# Reading an interface one swap at a time: a minibinder for a bacterial oxidase-family protein

The target is a bacterial pyridoxamine 5'-phosphate oxidase N-terminal domain-containing protein, possibly just one domain of it.

Target sequence: MSAIDDVTKPIETTDGLRELYPQPTERAALKCLPSLDAHCRSFIALSPLVVVGTSTSEGADVSPRGDAPGFVQVLDDHTLMIPDRPGNNRIDTMSNLMANPQVGLLFMIPGVNETLRVNGMARVSTDQAHLERGAFNGRLPKTCMIVDVREAYLHCGKALIRSKLWDEKTKIERTRLPTLGEMVNDQTKDRSANPLTNEQANAWIEESYSKRLY

Starting minibinder, 93 residues: SIREAFAPDQERLKALLARMVAEGDPDALSMIVRMDWYARLGDEDGIRAMMDPLVYQIKFLRKKTRGSRFEGGLAEMLRRVEEILEEDRRRRQ

This is the structural model for those sequences.
């Protein structure tokens, strides 16, 4: 039985929502741009981190992408490129784009509470010109995501202000969580044909982080 | 050190890129931001790791600016970066 089904006072229409929420101000409505202006381009150039949202009829997914600032490249005022970097070969984002090209992007800059949202349509490219733009130390990515920008708008900083995300005082000691190897072992060992020890999992992850970022 | 070898050329490259930024070039802005980021965070190995991608970035900008007033300066900066990397390899062998 799902907790969603226990909701007894759902809002089920946009009109119902507007009974609780007034229309946005003119300024809030107009700041949603159909393309990237100079401020959007500067924000993207400063960003070392983007969260990529994709979906199919079967579900939604979000994943972070991170690199030196400006790794998401502005090809023109309607086009972005995100080079792919080595990961765990699950390829969930790219698989979703095969079924549904809609994508949502959230750009973040350390120290800046405001964010930039960019929505549009994406394709996965192996064009040599795209791969070369994404090269790191002569290594080409296997693919690049090409995004046709449909809308862009700056988002207020309230979530990051409330969370104090960029305040040094909010950082936790890393040991408040087990290592990634330990957590994944706990999740998988009963189902794995060849389970790893915690030491093996930790060593593999350390090697991956030191040697296979690109 | 590679940091010391690159420092004067880094400043020349940033000055060239700043003129391109004044004309609205987002790739030039990204390069300045990235170079500053590595300079704040990198040791010798980090500076070295930044310079190889810089070769590709300058080549890209040079292609994009073919025939413009920026092409000659970018070609010179590419030559300088490649020379510094080659000298660094020789010293480490």
């Amino acid at each position: 039985m799902s907790a969603i089904d226990d909701v007894t006072k759902p809002i089920e229409t946009t009109d119902g929502l507007r009974e609780l929420y007034p229309q946005p101000t003119e300024r809030a409505a107009l700041k949603c741009l159909p393309s990237l202006d100079a401020h959007c381009r500067s924000f993207i150039a400063l960003s070392p981190l983007v969260v990529v949202g994709t979906s199919t009829s079967e579900g939604a997914d979000v994943s972070p992408r991170g690199d030196a600032p400006g790794f998401v490249q502005v090809l023109d005022d309607h086009t972005l490129m995100i080079p792919d970097r080595p990961g765990n070969n699950r390829i969930d984002t790219m698989s979703n784009l095969m079924a549904n090209p809609q994508v949502g992007l959230l750009f973040m800059i350390p120290g800046v509470n405001e964010t930039l949202r960019v929505n549009g349509m994406a394709r996965v490219s192996t064009d040599q010109a795209h791969l070369e733009r994404g090269a790191f130390n002569g290594r080409l990515p296997k693919t690049c995501m090409i995004v046709d920008v449909r809308e862009a708008y700056l988002h207020c900083g309230k979530a990051l202000i409330r969370s104090k995300l960029w305040d040094e005082k909010t950082k936790i000691e890393r040991t408040r969580l087990p290592t990634l190897g330990e957590m994944v072992n706990d999740q998988t060992k009963d189902r794995s044909a060849n389970p790893l020890t915690n030491e093996q999992a930790n060593a593999w992850i350390e090697e991956s982080y030191s040697k296979r970022l690109y | 050190s590679i940091r010391e070898a690159f420092a004067p050329d880094q400043e020349r490259l940033k000055a060239l890129l700043a003129r391109m930024v004044a004309e609205g070039d987002p790739d030039a802005l990204s390069m300045i931001v990235r170079m500053d980021w590595y300079a704040r965070l990198g040791d010798e190995d980090g500076i070295r790791a930044m310079m190889d991608p810089l070769v590709y970035q300058i080549k890209f900008l040079r292609k994009k600016t073919r025939g413009s007033r920026f092409e000659g300066g970018l070609a010179e900066m590419l030559r300088r970066v490649e020379e510094i990397l080659e000298e660094d390899r020789r010293r480490r062998q």

The target site includes a helical stretch from Arg41 to Leu46, a loop from Ala68 to Phe71 leading into a strand at Gln73 and Val74, and a helix and loop from Glu132 to Leu140. The binder faces it with helices 2 and 3. All structures here are modeled, so read every effect on binding as a prediction rather than a measurement.

Each candidate is made from, and compared with, the best design so far, called the parent sequence. Swaps always refer to binder residues.

## Candidate 1: G72R

What happens when a glycine in helix 4 becomes arginine?

Result: The swap is predicted to be neutral. Binder Gly72 has no consistent contact with the target, and the arginine variant is modeled too uncertainly to assign any. The parent sequence stays as it is.

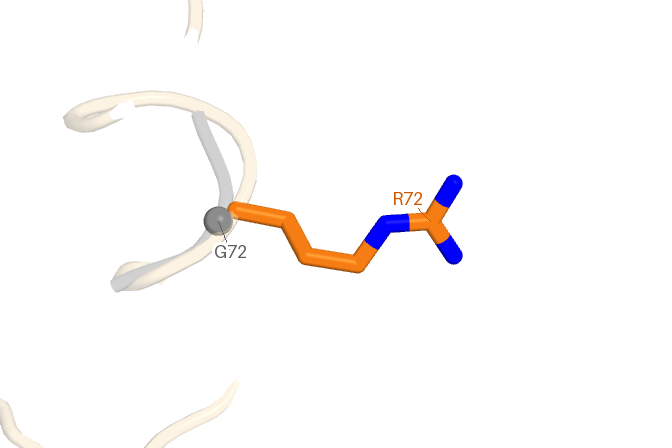
G72R, with the old side chain gray and the new one orange; target residues, blue in the close-ups, are too distant to appear here. Only one of the repeated predictions is pictured each time, with dashes for its possible hydrogen bonds; some don't hold up in repeat predictions, and the text doesn't count them.

## Candidate 2: P26S

Does serine serve as well as proline in helix 2?

Result: The predicted effect is neutral, and the swap is not kept. Binder Pro26 rests on target Val74, whereas serine lies against target Arg41. Binder Ala49 also picks up target Phe136, but the rearrangement brings no net advantage.

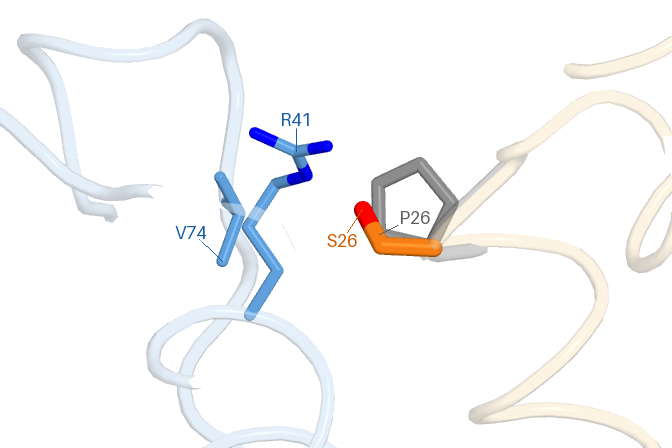
P26S beside target Arg41 and Val74.

## Candidate 3: P26T and P53T

What if threonine replaces a proline in each of helices 2 and 3?

Result: The pair is predicted to be beneficial, and both swaps enter the parent sequence. Binder position 26 shifts from target Val74 to Arg41, and binder Ala49 gains target Phe136. Binder Pro53 sits against that same phenylalanine, while Thr53 only grazes target Ala135, Phe136 and Asn137.

The neutral P26S makes the same gains, so these contacts do not explain the benefit. Removing prolines may help the helices settle, but neither swap can be credited alone.

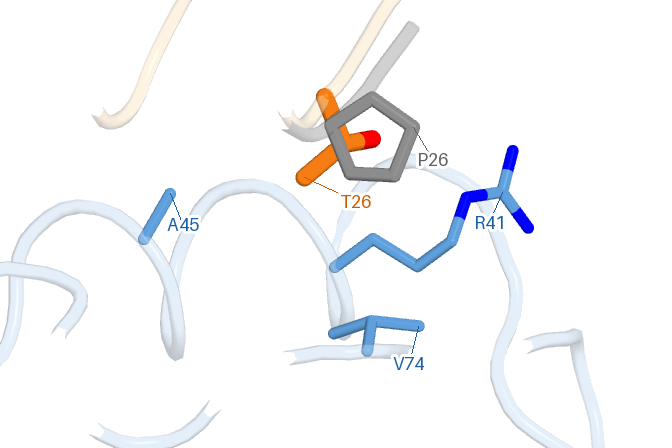
P26T with target Arg41, Ala45 and Val74.

## Candidate 4: S30D

How does the interface respond to a new negative charge in helix 2?

Result: The swap is predicted to be deleterious, so serine stays. Binder Ser30 lightly touches target Ala45, Pro69 and Gly70. Aspartate does likewise and also brushes Gln73, while binder Tyr38 gains target Phe136. A plausible cost is that the carboxylate loses some surrounding water without finding a positive partner.

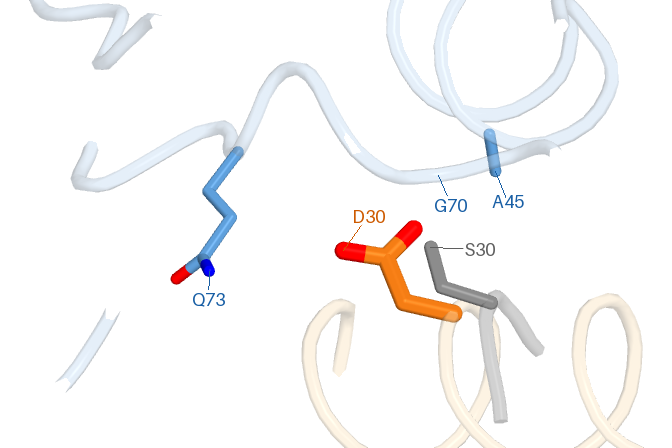
S30D near target Ala45, Gly70 and Gln73.

## Candidate 5: R34V and Y38F

What comes of making two helix 2 side chains more hydrophobic?

Result: This combination is predicted to be deleterious and is set aside. In the parent sequence, Arg34 and Tyr38 both lean on target Ala68. The variant cannot be placed reliably, so its contacts are unknown. Both swaps remove hydrogen-bonding groups, but their effects cannot be separated.

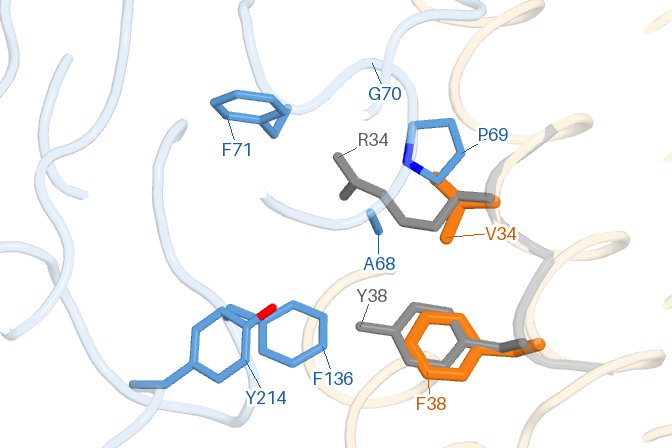
R34V and Y38F with target Ala68 to Phe71, Phe136 and Tyr214.

## Candidate 6: S30F and T53L

Suppose a small polar residue on each interface helix becomes larger and nonpolar: what follows?

Result: A strongly deleterious effect is predicted, and neither swap is kept. Binder Ser30 skims target Ala45, Pro69 and Gly70, and binder Thr53 skims target Ala135 to Asn137. The larger residues may crowd these spots, although there is no trustworthy model of the complex to confirm it.

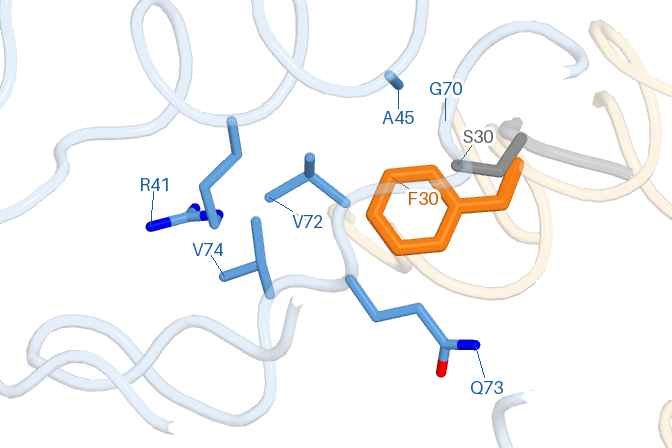
S30F among target Arg41, Ala45, Gly70 and Val72 to Val74.

## Candidate 7: D27S and Y38A

What is the effect of shortening an aspartate and a tyrosine in helix 2?

Result: Together the swaps are predicted to be deleterious, leaving the parent sequence unchanged. Binder Asp27 forms a salt bridge with target Arg133, and binder Tyr38 covers target Ala68. Neither replacement keeps a lasting contact. The cost could come from the lost charge pair, the lost ring or both.

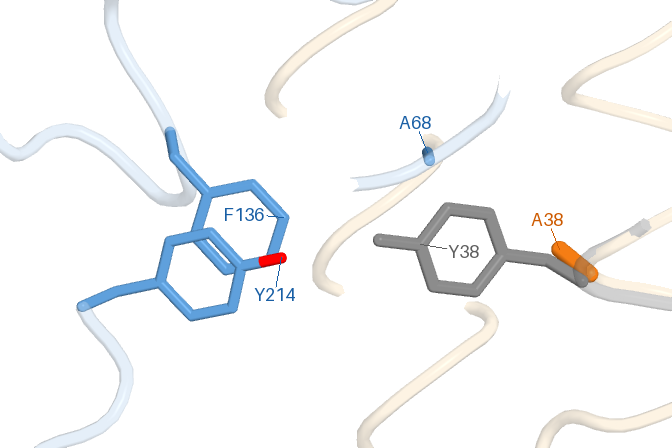
Y38A with target Ala68, Phe136 and Tyr214.

## Candidate 8: V33A

What does trimming a helix 2 valine to alanine do?

Result: It is predicted to be strongly beneficial, and Ala33 joins the parent sequence. Binder Val33 presses on target Leu46 and Pro69, whereas alanine only just reaches them and Ala45. Meanwhile, binder Leu29 gains contact with target Leu46.

Branched valine may hold the helix slightly off the surface, and alanine is also the better helix former. A residue can touch the target and still be larger than is useful.

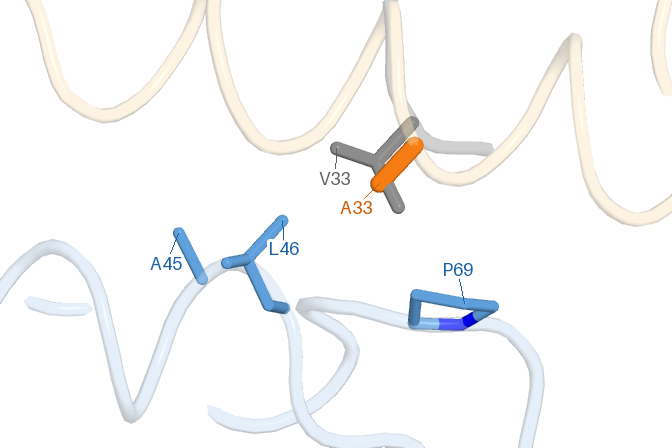
V33A facing target Ala45, Leu46 and Pro69.

## Candidate 9: D27N and A33L

How does helix 2 fare with an amide at position 27 and leucine at 33?

Result: The prediction is strongly deleterious, so both swaps are dropped. Asparagine lacks the charge that pairs binder Asp27 with target Arg133. Leucine adds bulk where binder Ala33 grazes target Ala45, Leu46 and Pro69. Crowding would fit the advantage of alanine over valine, but the variant's placement is uncertain and either swap could be responsible.

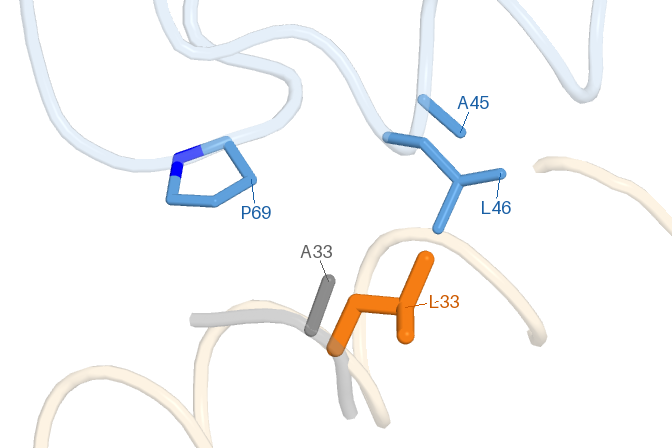
A33L beside target Ala45, Leu46 and Pro69.

## Candidate 10: T53V

Does it matter if the hydroxyl of Thr53, in helix 3, becomes a methyl group?

Result: The swap is predicted to be deleterious, and threonine remains. Binder Thr53 only brushes target Ala135 to Asn137, while valine settles against Phe136. Elsewhere, binder Thr26 loses a contact it has in the parent sequence with target Val74. Since threonine and valine are similar in shape, the hydroxyl probably suits this partly polar loop.

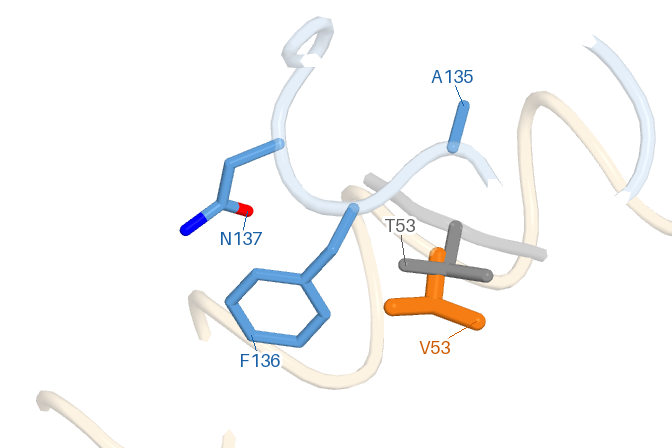
T53V with target Ala135, Phe136 and Asn137.

## Candidate 11: R34L

What happens when leucine takes the place of Arg34 in helix 2?

Result: Leucine is predicted to be deleterious and is not adopted. Binder Arg34 lies along target Ala68 and hydrogen-bonds to the backbone of Pro69 and Gly70. Leucine hardly reaches Ala68, and its side chain cannot make those bonds, which likely explains the cost. In addition, binder Tyr38 moves from target Ala68 to Phe136, and binder Thr26 leaves target Val74.

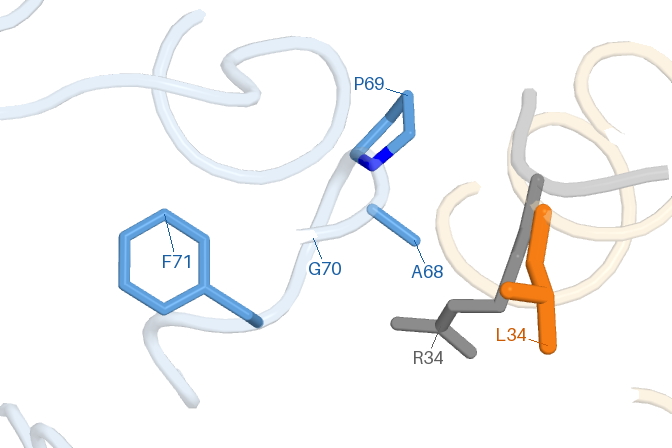
R34L at the target loop from Ala68 to Phe71.

## Candidate 12: Y38G

What if position 38 in helix 2 has no side chain?

Result: Removing it is predicted to be deleterious, so tyrosine stays. Binder Tyr38 rests on target Ala68, while glycine makes no stable contact, and binder Thr26 also loses target Val74. Both the missing ring and glycine's tendency to loosen helices may contribute.

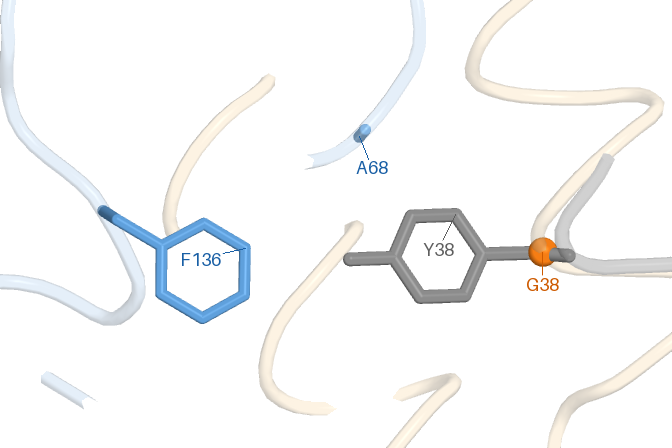
Y38G near target Ala68 and Phe136.

## Candidate 13: D52R

How does a charge reversal in helix 3 play out?

Result: The reversal is predicted to be beneficial, and Arg52 is carried forward. Binder Asp52 makes only glancing contact with target Asn137, whereas arginine lies against it and forms a hydrogen bond. Asparagine is uncharged, so arginine's reach and hydrogen-bond donors may matter more than its charge.

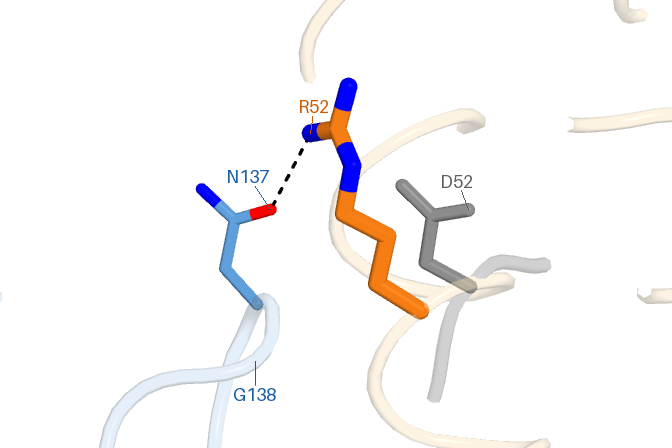
D52R with target Asn137 and Gly138.

## Candidate 14: S30T and R34A

What follows when one helix 2 residue grows and another shrinks?

Result: These swaps are predicted to be strongly deleterious and are discarded. In the current parent sequence, Ser30 sits against target Ala45, while threonine meets Gly70 instead. Binder Arg34 contacts target Ala68 and bonds to the Gly70 backbone, but alanine merely skims Ala68 and Pro69.

Binder Leu29 also loses target Leu46, while binder Tyr38 gains target Phe136. A cost from losing arginine would agree with R34L, though S30T may add to it.

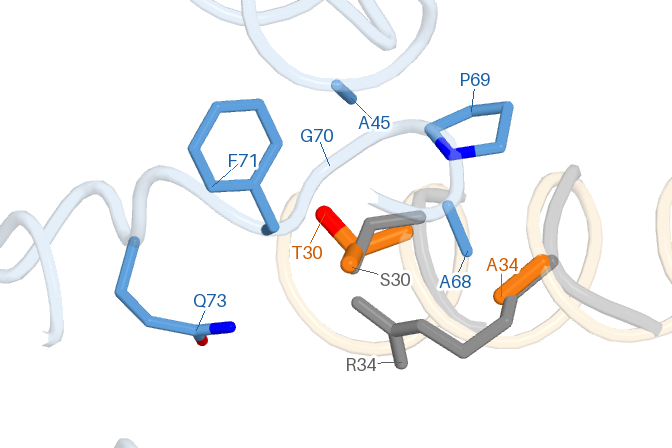
S30T and R34A with target Ala45, Ala68 to Phe71 and Gln73.

## Candidate 15: S30D

With Ala33 and Arg52 now in the binder, how does aspartate perform at position 30?

Result: Once more it is predicted to be deleterious, and serine is retained. The side chain trades target Ala45 for Gly70. Binder Thr26 gains a hydrogen bond to the backbone of target Val74, and binder Ala33 meets target Pro69. However, binder Leu29 loses target Ser42 and Leu46, and binder Arg34 comes off target Ala68. Aspartate seems to nudge helix 2 into a poorer fit.

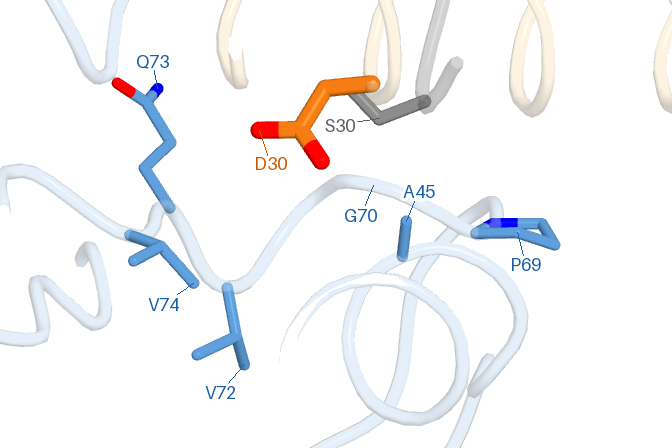
S30D among target Ala45, Pro69, Gly70 and Val72 to Val74.

## Candidate 16: Y38M and T53Y

What if helix 2 gives up a tyrosine and helix 3 receives one?

Result: The exchange is predicted to be strongly deleterious, and the parent sequence stands. There, Tyr38 contacts target Ala68, while Thr53 now rests on target Phe136 and hydrogen-bonds to the Asn137 backbone. Neither replacement stays in touch with the target.

Binder Ala49 and Arg52 also lose their packing against target Asn137, as does binder Thr26 against target Val74. Binder Ser30 gains a bond to the target Ala45 backbone and binder Ala33 reaches target Pro69, without making up the difference. Tyrosine may be too large at position 53, but this pair does not isolate it.

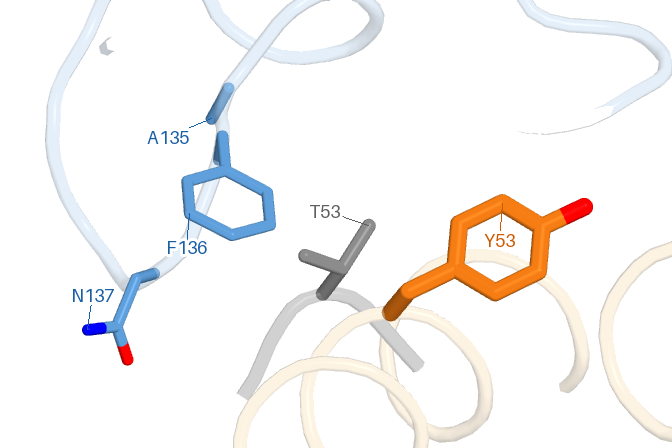
T53Y beside target Ala135, Phe136 and Asn137.

## Candidate 17: A49H and Y56H

What do two histidines do in helix 3?

Result: They are predicted to be strongly deleterious, and neither is kept. Binder Ala49 fits against target Phe136 and Asn137, which histidine only brushes. Binder Tyr56 spans target Glu132, Ala135, Gly138 and Leu140, while the smaller ring retains just Ala135. Poorer packing at either position could account for the drop.

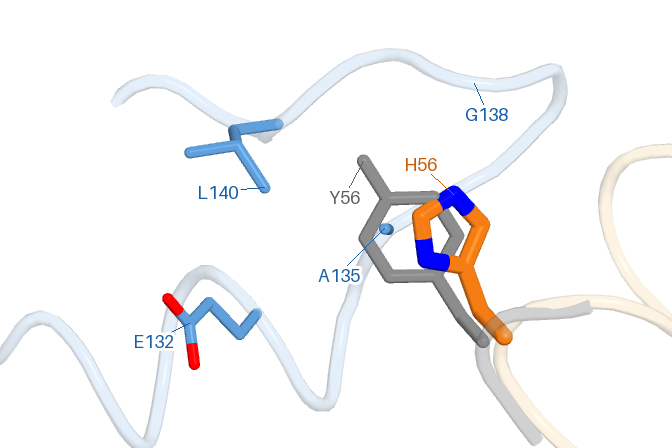
Y56H with target Glu132, Ala135, Gly138 and Leu140.

## Candidate 18: A49L

How does leucine compare with alanine at position 49 in helix 3?

Result: This swap is predicted to be deleterious, so alanine stays. Both residues contact target Phe136 and Asn137, but with leucine present, binder Thr53 loses Phe136. The extra bulk may prop the helix away from the loop.

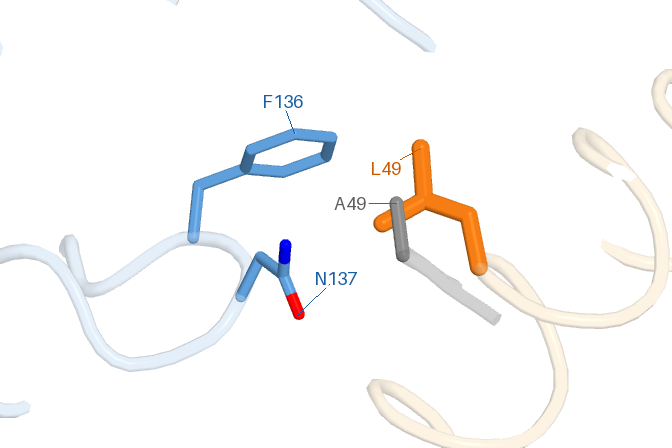
A49L against target Phe136 and Asn137.

## The resulting design

Candidate 13 is the best overall. It carries P26T, V33A, D52R and P53T, which together are predicted to be strongly beneficial relative to the start, and its interface is modeled with confidence.

Final sequence: SIREAFAPDQERLKALLARMVAEGDTDALSMIARMDWYARLGDEDGIRAMMRTLVYQIKFLRKKTRGSRFEGGLAEMLRRVEEILEEDRRRRQ

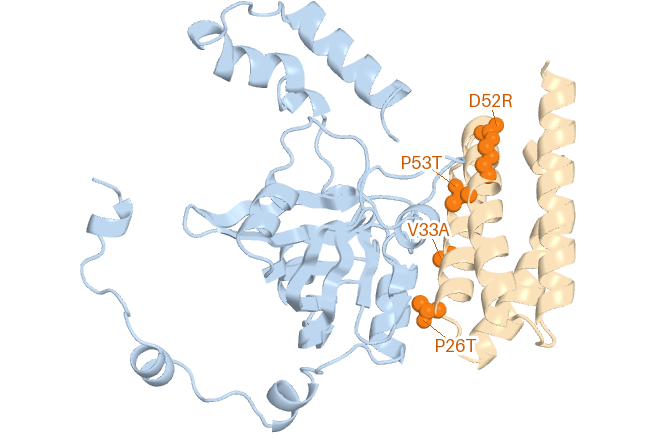
The final complex, with the target pale blue, the binder pale orange and side chains that differ from the start as orange spheres.

## What this target wants from a binder

On binder helix 2, the predictions favor small residues at Ser30 and Ala33, facing the target around Ala45, with hydrophobic Leu29 covering target Ser42, Ala45 and Leu46. They favor Arg34 for hydrogen bonding to the target backbone at Gly70, and Tyr38 against target Ala68. Binder Thr26 meets target Arg41 and Val74, and acidic Asp27 pairs with target Arg133, though neither residue's contribution is isolated.

On binder helix 3, they favor a small Ala49, a long hydrogen-bond donor at Arg52 and a compact, polar Thr53 around target Phe136 and Asn137. Binder Tyr56 spreads its ring over the neighboring surface and is changed only in a pair. Binder Trp37, on target Ala68 and Pro69, and binder Phe60, on target Arg133, add aromatic contacts that are never varied.

The predictions argue against aspartate at binder position 30, extra bulk at 33 or 49, leucine at 34, glycine at 38 and valine at 53. Overall, they favor small side chains where the helices run close to the target, with longer polar ones reaching out to its loops.